Target: GTP-binding protein Era from Rhodospirillaceae, possibly a single domain of it: MDQARLKSKIIIDAIIRICNDRGLPVTVARLGDPDAGSIYIKVSNIVYDCLIYTQQRQTDETIKWVETPTKDILSETEADAYLERQIKYDQDVWVVEIEDPKHRNPFD

Starting nanobody, numbered sequentially along the chain: EVQLVESGGGLVQAGGSLRLSCAASGFLSSFAWMDWYRQAPGKQRVVVASISGRGITIYSNSVKGRFTISRDNAKNTVYLQMNSLKPEDTAVYYCAADKGGYSSGGPDYWGQGTQVTVSS

The two are predicted to dock like this:
Amino acid sequence: MDQARLKSKIIIDAIIRICNDRGLPVTVARLGDPDAGSIYIKVSNIVYDCLIYTQQRQTDETIKWVETPTKDILSETEADAYLERQIKYDQDVWVVEIEDPKHRNPFD
Amino acid sequence: EVQLVESGGGLVQAGGSLRLSCAASGFLSSFAWMDWYRQAPGKQRVVVASISGRGITIYSNSVKGRFTISRDNAKNTVYLQMNSLKPEDTAVYYCAADKGGYSSGGPDYWGQGTQVTVSS
Repeated sequence: MDQARLKSKIIIDAIIRICNDRGLPVTVARLGDPDAGSIYIKVSNIVYDCLIYTQQRQTDETIKWVETPTKDILSETEADAYLERQIKYDQDVWVVEIEDPKHRNPFD
Repeated sequence: EVQLVESGGGLVQAGGSLRLSCAASGFLSSFAWMDWYRQAPGKQRVVVASISGRGITIYSNSVKGRFTISRDNAKNTVYLQMNSLKPEDTAVYYCAADKGGYSSGGPDYWGQGTQVTVSS
């Protein structure tokens, strides 16, 4: 029996709390499905280099935050264009934007 | 200004393969996205594959693993390799492009479309 997944809204609320505790600006740029909507986190630094994180189920059934679509730094223009495409493919997705000079995944 | 010309459509048996081409004339920035859309009879036009100027790709779940989008930046040409074709892939396939950036407006340029028919 698989364990129940956290609802997306709960994860979003946790991201907001973590960012507030660290003094990092955070914005929910797009509302998604509160139960099961995929979550994309765009993390930018002060020079607008970006990384995007999302959850991905691994082969061993665990769920991890991974960089998408690439581990390489994206310009903000590239990041935004990618996210717009993801929205075209799946309208239930959430987009959260964080300003963090260290480009951290908020759960690290 | 960009003009888009599709080619490579046709009739194919289920399980077969086709390769579509989309040649863009005029200038496209290296960050412009190019897309393949399809419109099945009686359905809305939907995006099935996208590629950025630097080769980032996105696929719809319905074609993932079967279709491959690729891009020749020197020729401003995008390809769609379609393998393991199914009757539900029957549609008019449209090439589309935009100037890039975060936009709610959809693609700036469209081709005229090419018919793909997959018989059982």

All structures and binding outcomes here are computed predictions rather than measurements.

## Candidate 1

Q: What does Trp33Asn, in the binder's CDR1, do to the starting design?

A: Trp33Asn is disfavored by the calculation. Tryptophan rests against the target's helical residues Ala81, Tyr82 and Arg85, whereas asparagine yields no reliable binding arrangement. A small polar side chain probably cannot cover this patch. The starting design remains the baseline.

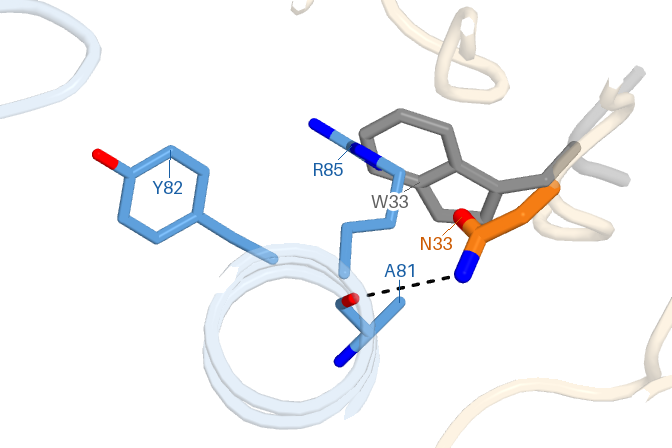
Trp33Asn beside target Ala81, Tyr82 and Arg85, with the old side chain gray, the new one orange and target residues blue. The close-ups each come from a single predicted structure, whose polar contacts are dashed; the discussion ignores those that don't recur across predictions.

## Candidate 2

Q: How does Ser104Asn, in CDR3, compare with the baseline?

A: Ser104Asn is predicted to be harmless, but brings no gain and is not kept. Serine only grazes target Glu84, and asparagine finds no lasting partner, suggesting that little depends on this side chain.

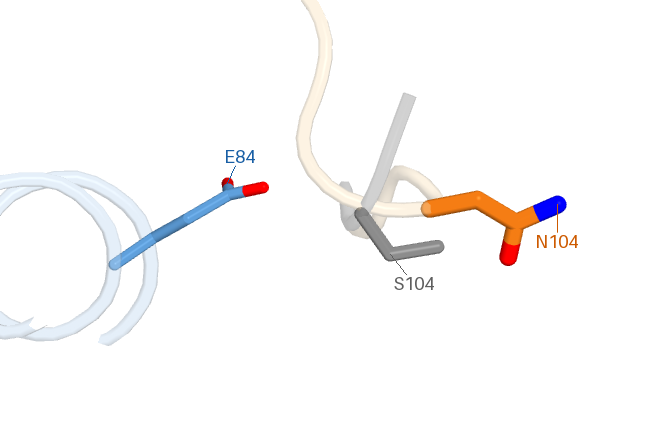
Ser104Asn near target Glu84.

## Candidate 3

Q: What follows from Ile58Asp in CDR2?

A: Ile58Asp is predicted to be harmful and is dropped. Isoleucine lies against target Tyr82, Arg85 and Tyr89, and its backbone hydrogen-bonds to Tyr89. The aspartate variant cannot be placed with confidence, perhaps because partly burying a charge beside aromatic rings is costly.

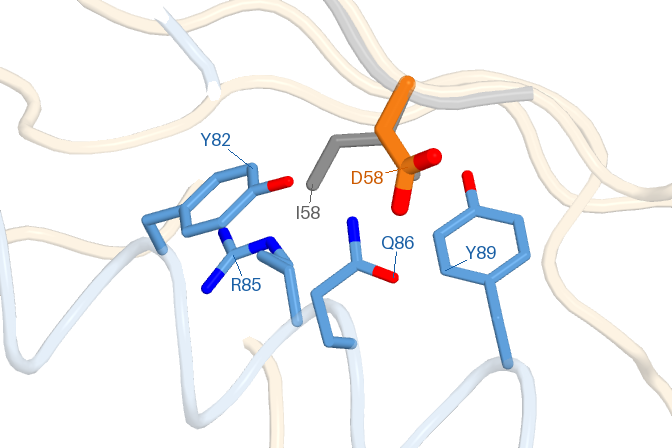
Ile58Asp overlaid on the earlier pose, with target Tyr82, Arg85, Gln86 and Tyr89.

## Candidate 4

Q: How does Trp33Tyr fare in CDR1?

A: The calculation favors Trp33Tyr, which enters the baseline. Tyrosine meets the same target residues as tryptophan, Ala81, Tyr82 and Arg85, so the contacts alone do not explain the gain. The smaller aromatic ring may fit the helix more comfortably.

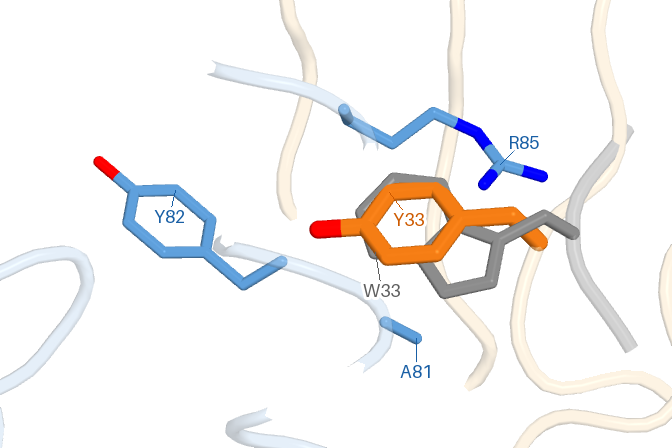
Trp33Tyr beside target Ala81, Tyr82 and Arg85.

## Candidate 5

Q: What is the effect of Ile58Asn in CDR2?

A: Ile58Asn is predicted to be neutral, so isoleucine stays. Asparagine still touches target Tyr89 and hydrogen-bonds to Gln86, but gives up the backbone bond to Tyr89 and the packing against Tyr82 and Arg85. Binder Arg54 also gains a salt bridge to target Asp72. Gains and losses may cancel, and the contrast with aspartate suggests that this site accepts polarity more readily than negative charge.

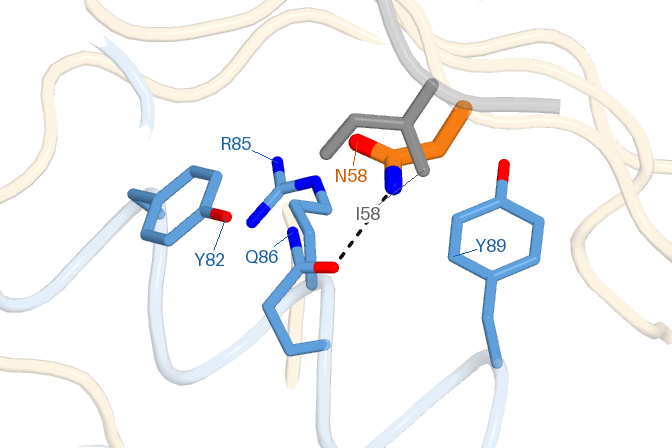
Ile58Asn among target Tyr82, Arg85, Gln86 and Tyr89.

## Candidate 6

Q: Where does Tyr33Ala, in CDR1, leave the design?

A: Tyr33Ala is strongly disfavored by the calculation and is discarded. Without the ring that covered target Ala81, Tyr82 and Arg85, no convincing complex emerges. A methyl group is probably too small to replace it.

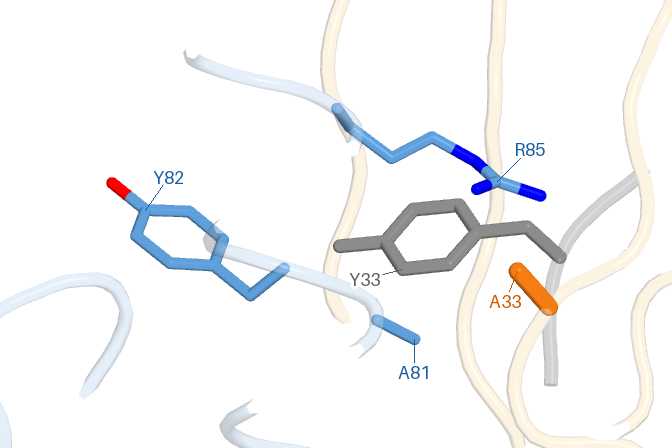
Tyr33Ala beside target Ala81, Tyr82 and Arg85.

## Candidate 7

Q: What happens with Ile56Phe in CDR2?

A: Ile56Phe makes little difference to the prediction and is not adopted. Phenylalanine keeps isoleucine's contact with target Pro69 and reaches Thr70, while binder Arg54 gains a hydrogen bond to the backbone of target Ile73. Touching more of this loop does not necessarily improve a design.

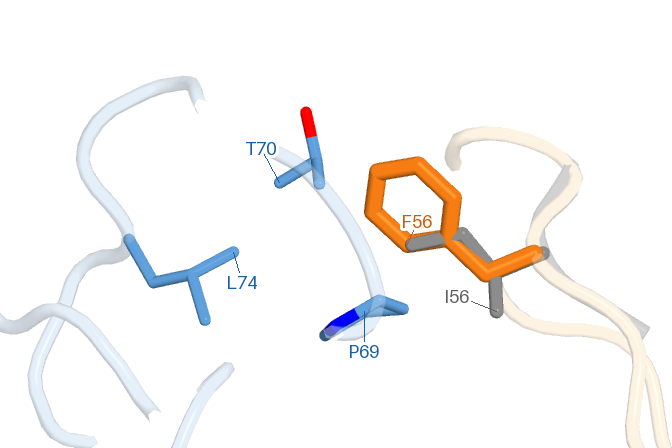
Ile56Phe near target Pro69, Thr70 and Leu74.

## Candidate 8

Q: How does the design respond to Asp98Glu in CDR3?

A: Asp98Glu is predicted to be harmful, and aspartate stays. Aspartate nestles against target Arg85 and forms a salt bridge with it, close to the like-charged Glu84. Glutamate, still near Glu84, bridges to both Arg85 and Lys88 but loses the packing. The shorter acid's fit may matter more than an added charge pair.

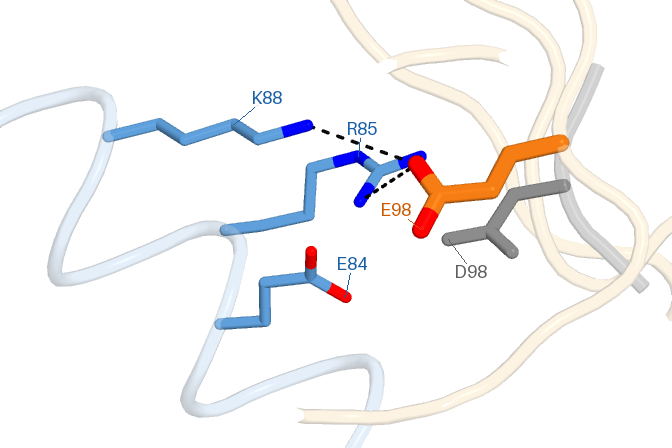
Asp98Glu with target Glu84, Arg85 and Lys88.

## Candidate 9

Q: What comes of Asp35Asn/Arg54Gln, spanning CDR1 and CDR2?

A: The calculation heavily disfavors Asp35Asn/Arg54Gln, and neither change is kept. In the baseline, binder Asp35 forms a salt bridge with target Arg85, and binder Arg54 with target Glu78. With neutral amides, no dependable pose is found. Lost charge pairing is a likely cause, though the blame cannot be assigned to either change alone.

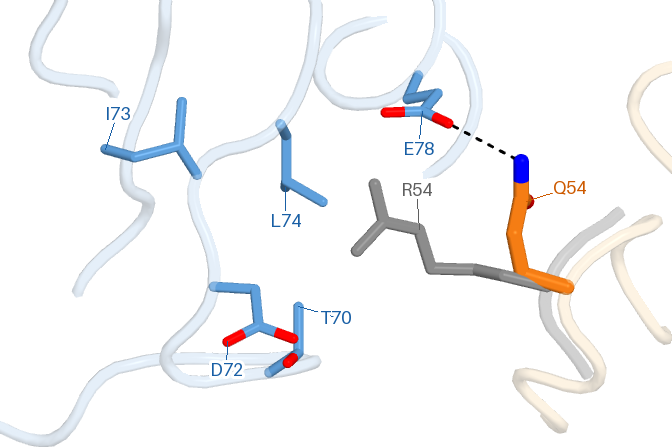
Arg54Gln near target Thr70, Asp72, Ile73, Leu74 and Glu78.

## Candidate 10

Q: What does Asp98Trp do in CDR3?

A: Asp98Trp is predicted to be very harmful and is rejected. It removes the acid paired with target Arg85, and the binder's placement becomes uncertain. A bulky, uncharged ring presumably suits this charged site poorly.

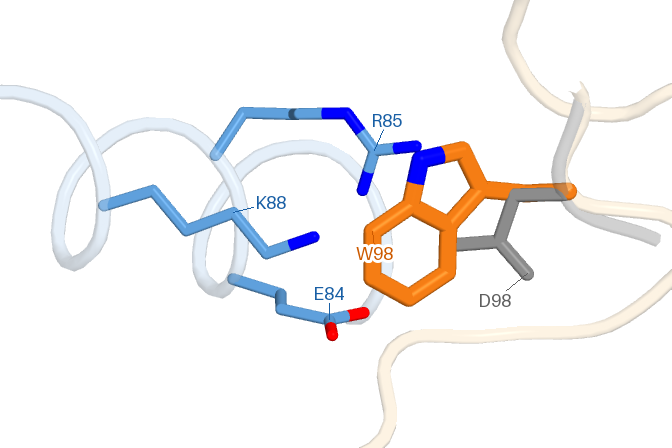
Asp98Trp overlaid on the earlier pose, with target Glu84, Arg85 and Lys88.

## Candidate 11

Q: How does Ser50Tyr, in CDR2, turn out?

A: Ser50Tyr is sharply disfavored by the calculation, so serine remains. Serine sits against target Tyr89 and hydrogen-bonds to it through both backbone and side chain. The variant has no trustworthy pose, possibly because a ring cannot fit in so close a contact.

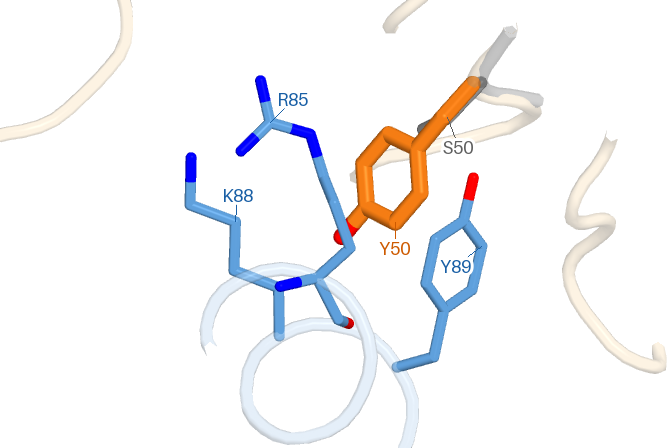
Ser50Tyr overlaid on the earlier pose, with target Arg85, Lys88 and Tyr89.

## Candidate 12

Q: What is the result of Tyr102Gly in CDR3?

A: Tyr102Gly is predicted to be harmless, though it is not carried forward. Tyrosine leans on target Asp80, while glycine makes no persistent contact, and the backbone of binder Gly105 gains a hydrogen bond to target Lys88. The ring may be dispensable, or the new bond may compensate.

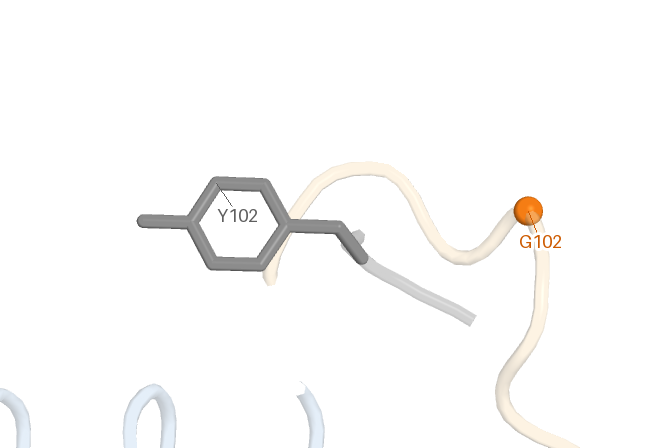
Tyr102Gly with the old binder overlaid on the new pose and no target residue near enough to draw.

## Candidate 13

Q: How does Gly106Gln, in CDR3, compare with the baseline?

A: Gly106Gln is predicted to be helpful and joins Trp33Tyr in the baseline. Glycine brushes target Glu84 and Lys88, and glutamine only brushes Glu84, so the contacts leave the improvement unexplained.

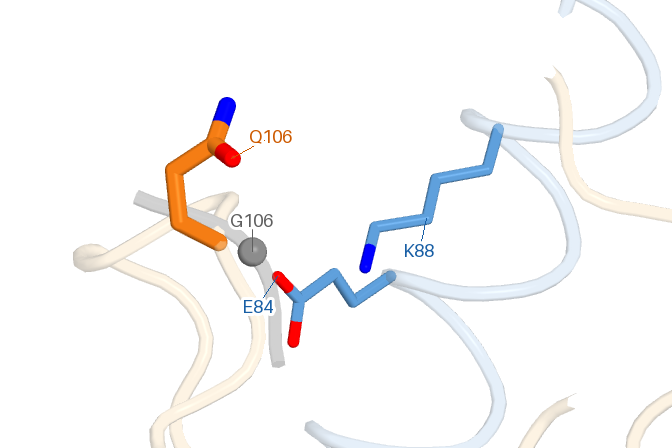
Gly106Gln near target Glu84 and Lys88.

## Candidate 14

Q: What follows from Tyr33Thr/Ser50Trp, in CDR1 and CDR2?

A: Tyr33Thr/Ser50Trp is strongly disfavored by the calculation and is set aside. It removes both the ring on target Ala81, Tyr82 and Arg85 and the hydroxyl bonded to target Tyr89, and no credible complex results. Earlier candidates make both changes suspect, but this one cannot separate them.

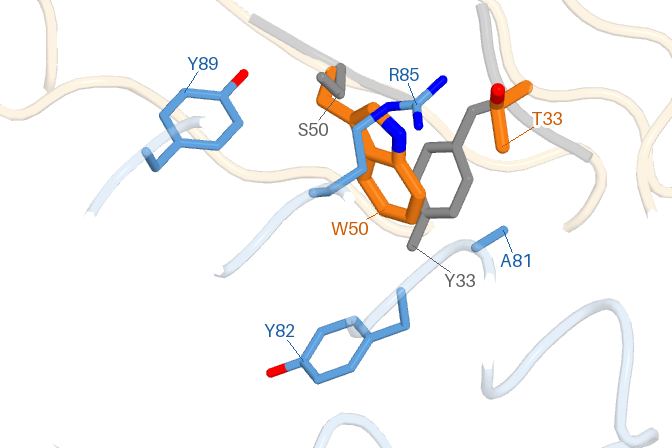
Tyr33Thr/Ser50Trp overlaid on the earlier pose, with target Ala81, Tyr82, Arg85 and Tyr89.

## Candidate 15

Q: What does Tyr33Trp do in CDR1 now that binder Gln106 is present?

A: Tyr33Trp is predicted to be harmful, so tyrosine stays. Either ring covers target Ala81, Tyr82 and Arg85. With tryptophan, binder Ile56 reaches target Tyr82 and binder Asp98 is no longer close to target Glu84, but binder Tyr37 loses its hydrogen bond to target Lys88. The larger ring may shift how the whole binder sits.

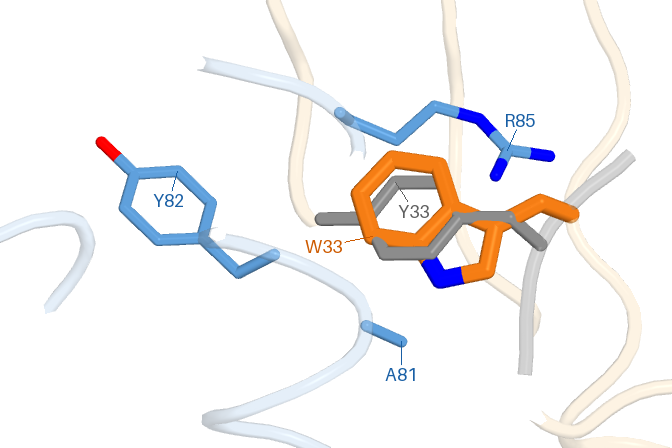
Tyr33Trp beside target Ala81, Tyr82 and Arg85.

## Candidate 16

Q: How does Ser50Ala fare in CDR2?

A: The calculation heavily disfavors Ser50Ala, which is dropped. Alanine lacks the hydroxyl that bonds to target Tyr89, and the variant cannot be positioned reliably. Since both alanine and tyrosine do poorly, the site seems to need small size and a hydroxyl together.

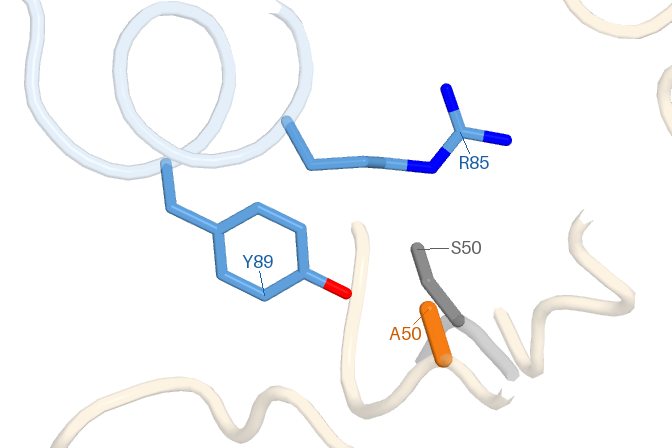
Ser50Ala near target Arg85 and Tyr89.

## Candidate 17

Q: What comes of Ile58Asn/Pro107Glu, in CDR2 and CDR3?

A: Ile58Asn/Pro107Glu is favored by the calculation, and both changes are kept. Asparagine again trades isoleucine's broader contacts for a hydrogen bond to target Gln86 while staying against Tyr89. Proline only skimmed target Lys88, whereas glutamate forms salt bridges with Arg85 and Lys88. Binder Arg54 and Ile56 also gain contact with target Leu74 and Tyr82, respectively. Ile58Asn alone was neutral, which points toward the glutamate, but that was on an earlier baseline and the changes may cooperate.

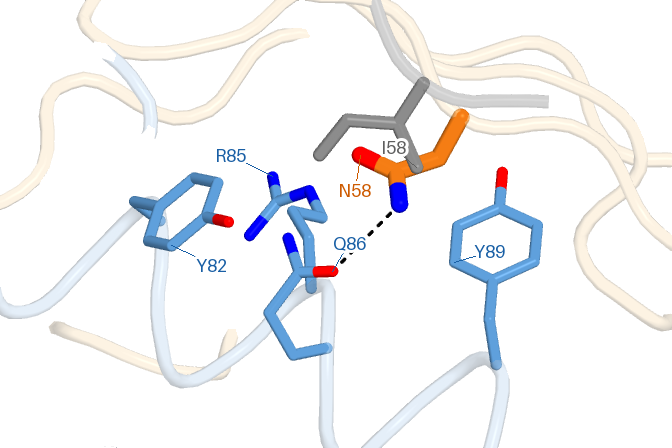
Ile58Asn among target Tyr82, Arg85, Gln86 and Tyr89.

## What the target wants

The best design carries Trp33Tyr/Ile58Asn/Gly106Gln/Pro107Glu. The calculation favors it greatly over the start, with moderate confidence in its modelled interface.

Final sequence: EVQLVESGGGLVQAGGSLRLSCAASGFLSSFAYMDWYRQAPGKQRVVVASISGRGITNYSNSVKGRFTISRDNAKNTVYLQMNSLKPEDTAVYYCAADKGGYSSGQEDYWGQGTQVTVSS

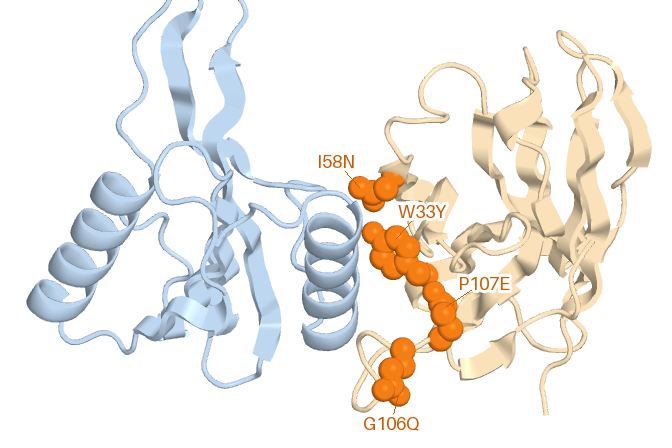
The whole final complex, with the target pale blue, the binder pale orange and side chains that differ from the start as orange spheres.

The predictions favor a binder built around the target's helical face from Ala81 to Tyr89. Binder position 33 wants an aromatic ring, preferably tyrosine, and position 50 wants serine to hydrogen-bond with target Tyr89, which binder Val47, Ala49 and Ser60 also contact.

Complementary charges surround this core. Binder Asp35, Asp98 and Glu107 pair with target Arg85, Glu107 also reaches target Lys88, and binder Arg54 meets target Asp72 and Glu78. Binder position 58 accepts isoleucine or asparagine, glutamine is favored over glycine at 106 for unclear reasons, and 56, 102 and 104 tolerate the changes tried.

In the binder, the predictions argue against small side chains at 33, added bulk or a missing hydroxyl at 50, aspartate at 58, larger residues at 98, and neutralizing 35 and 54 together.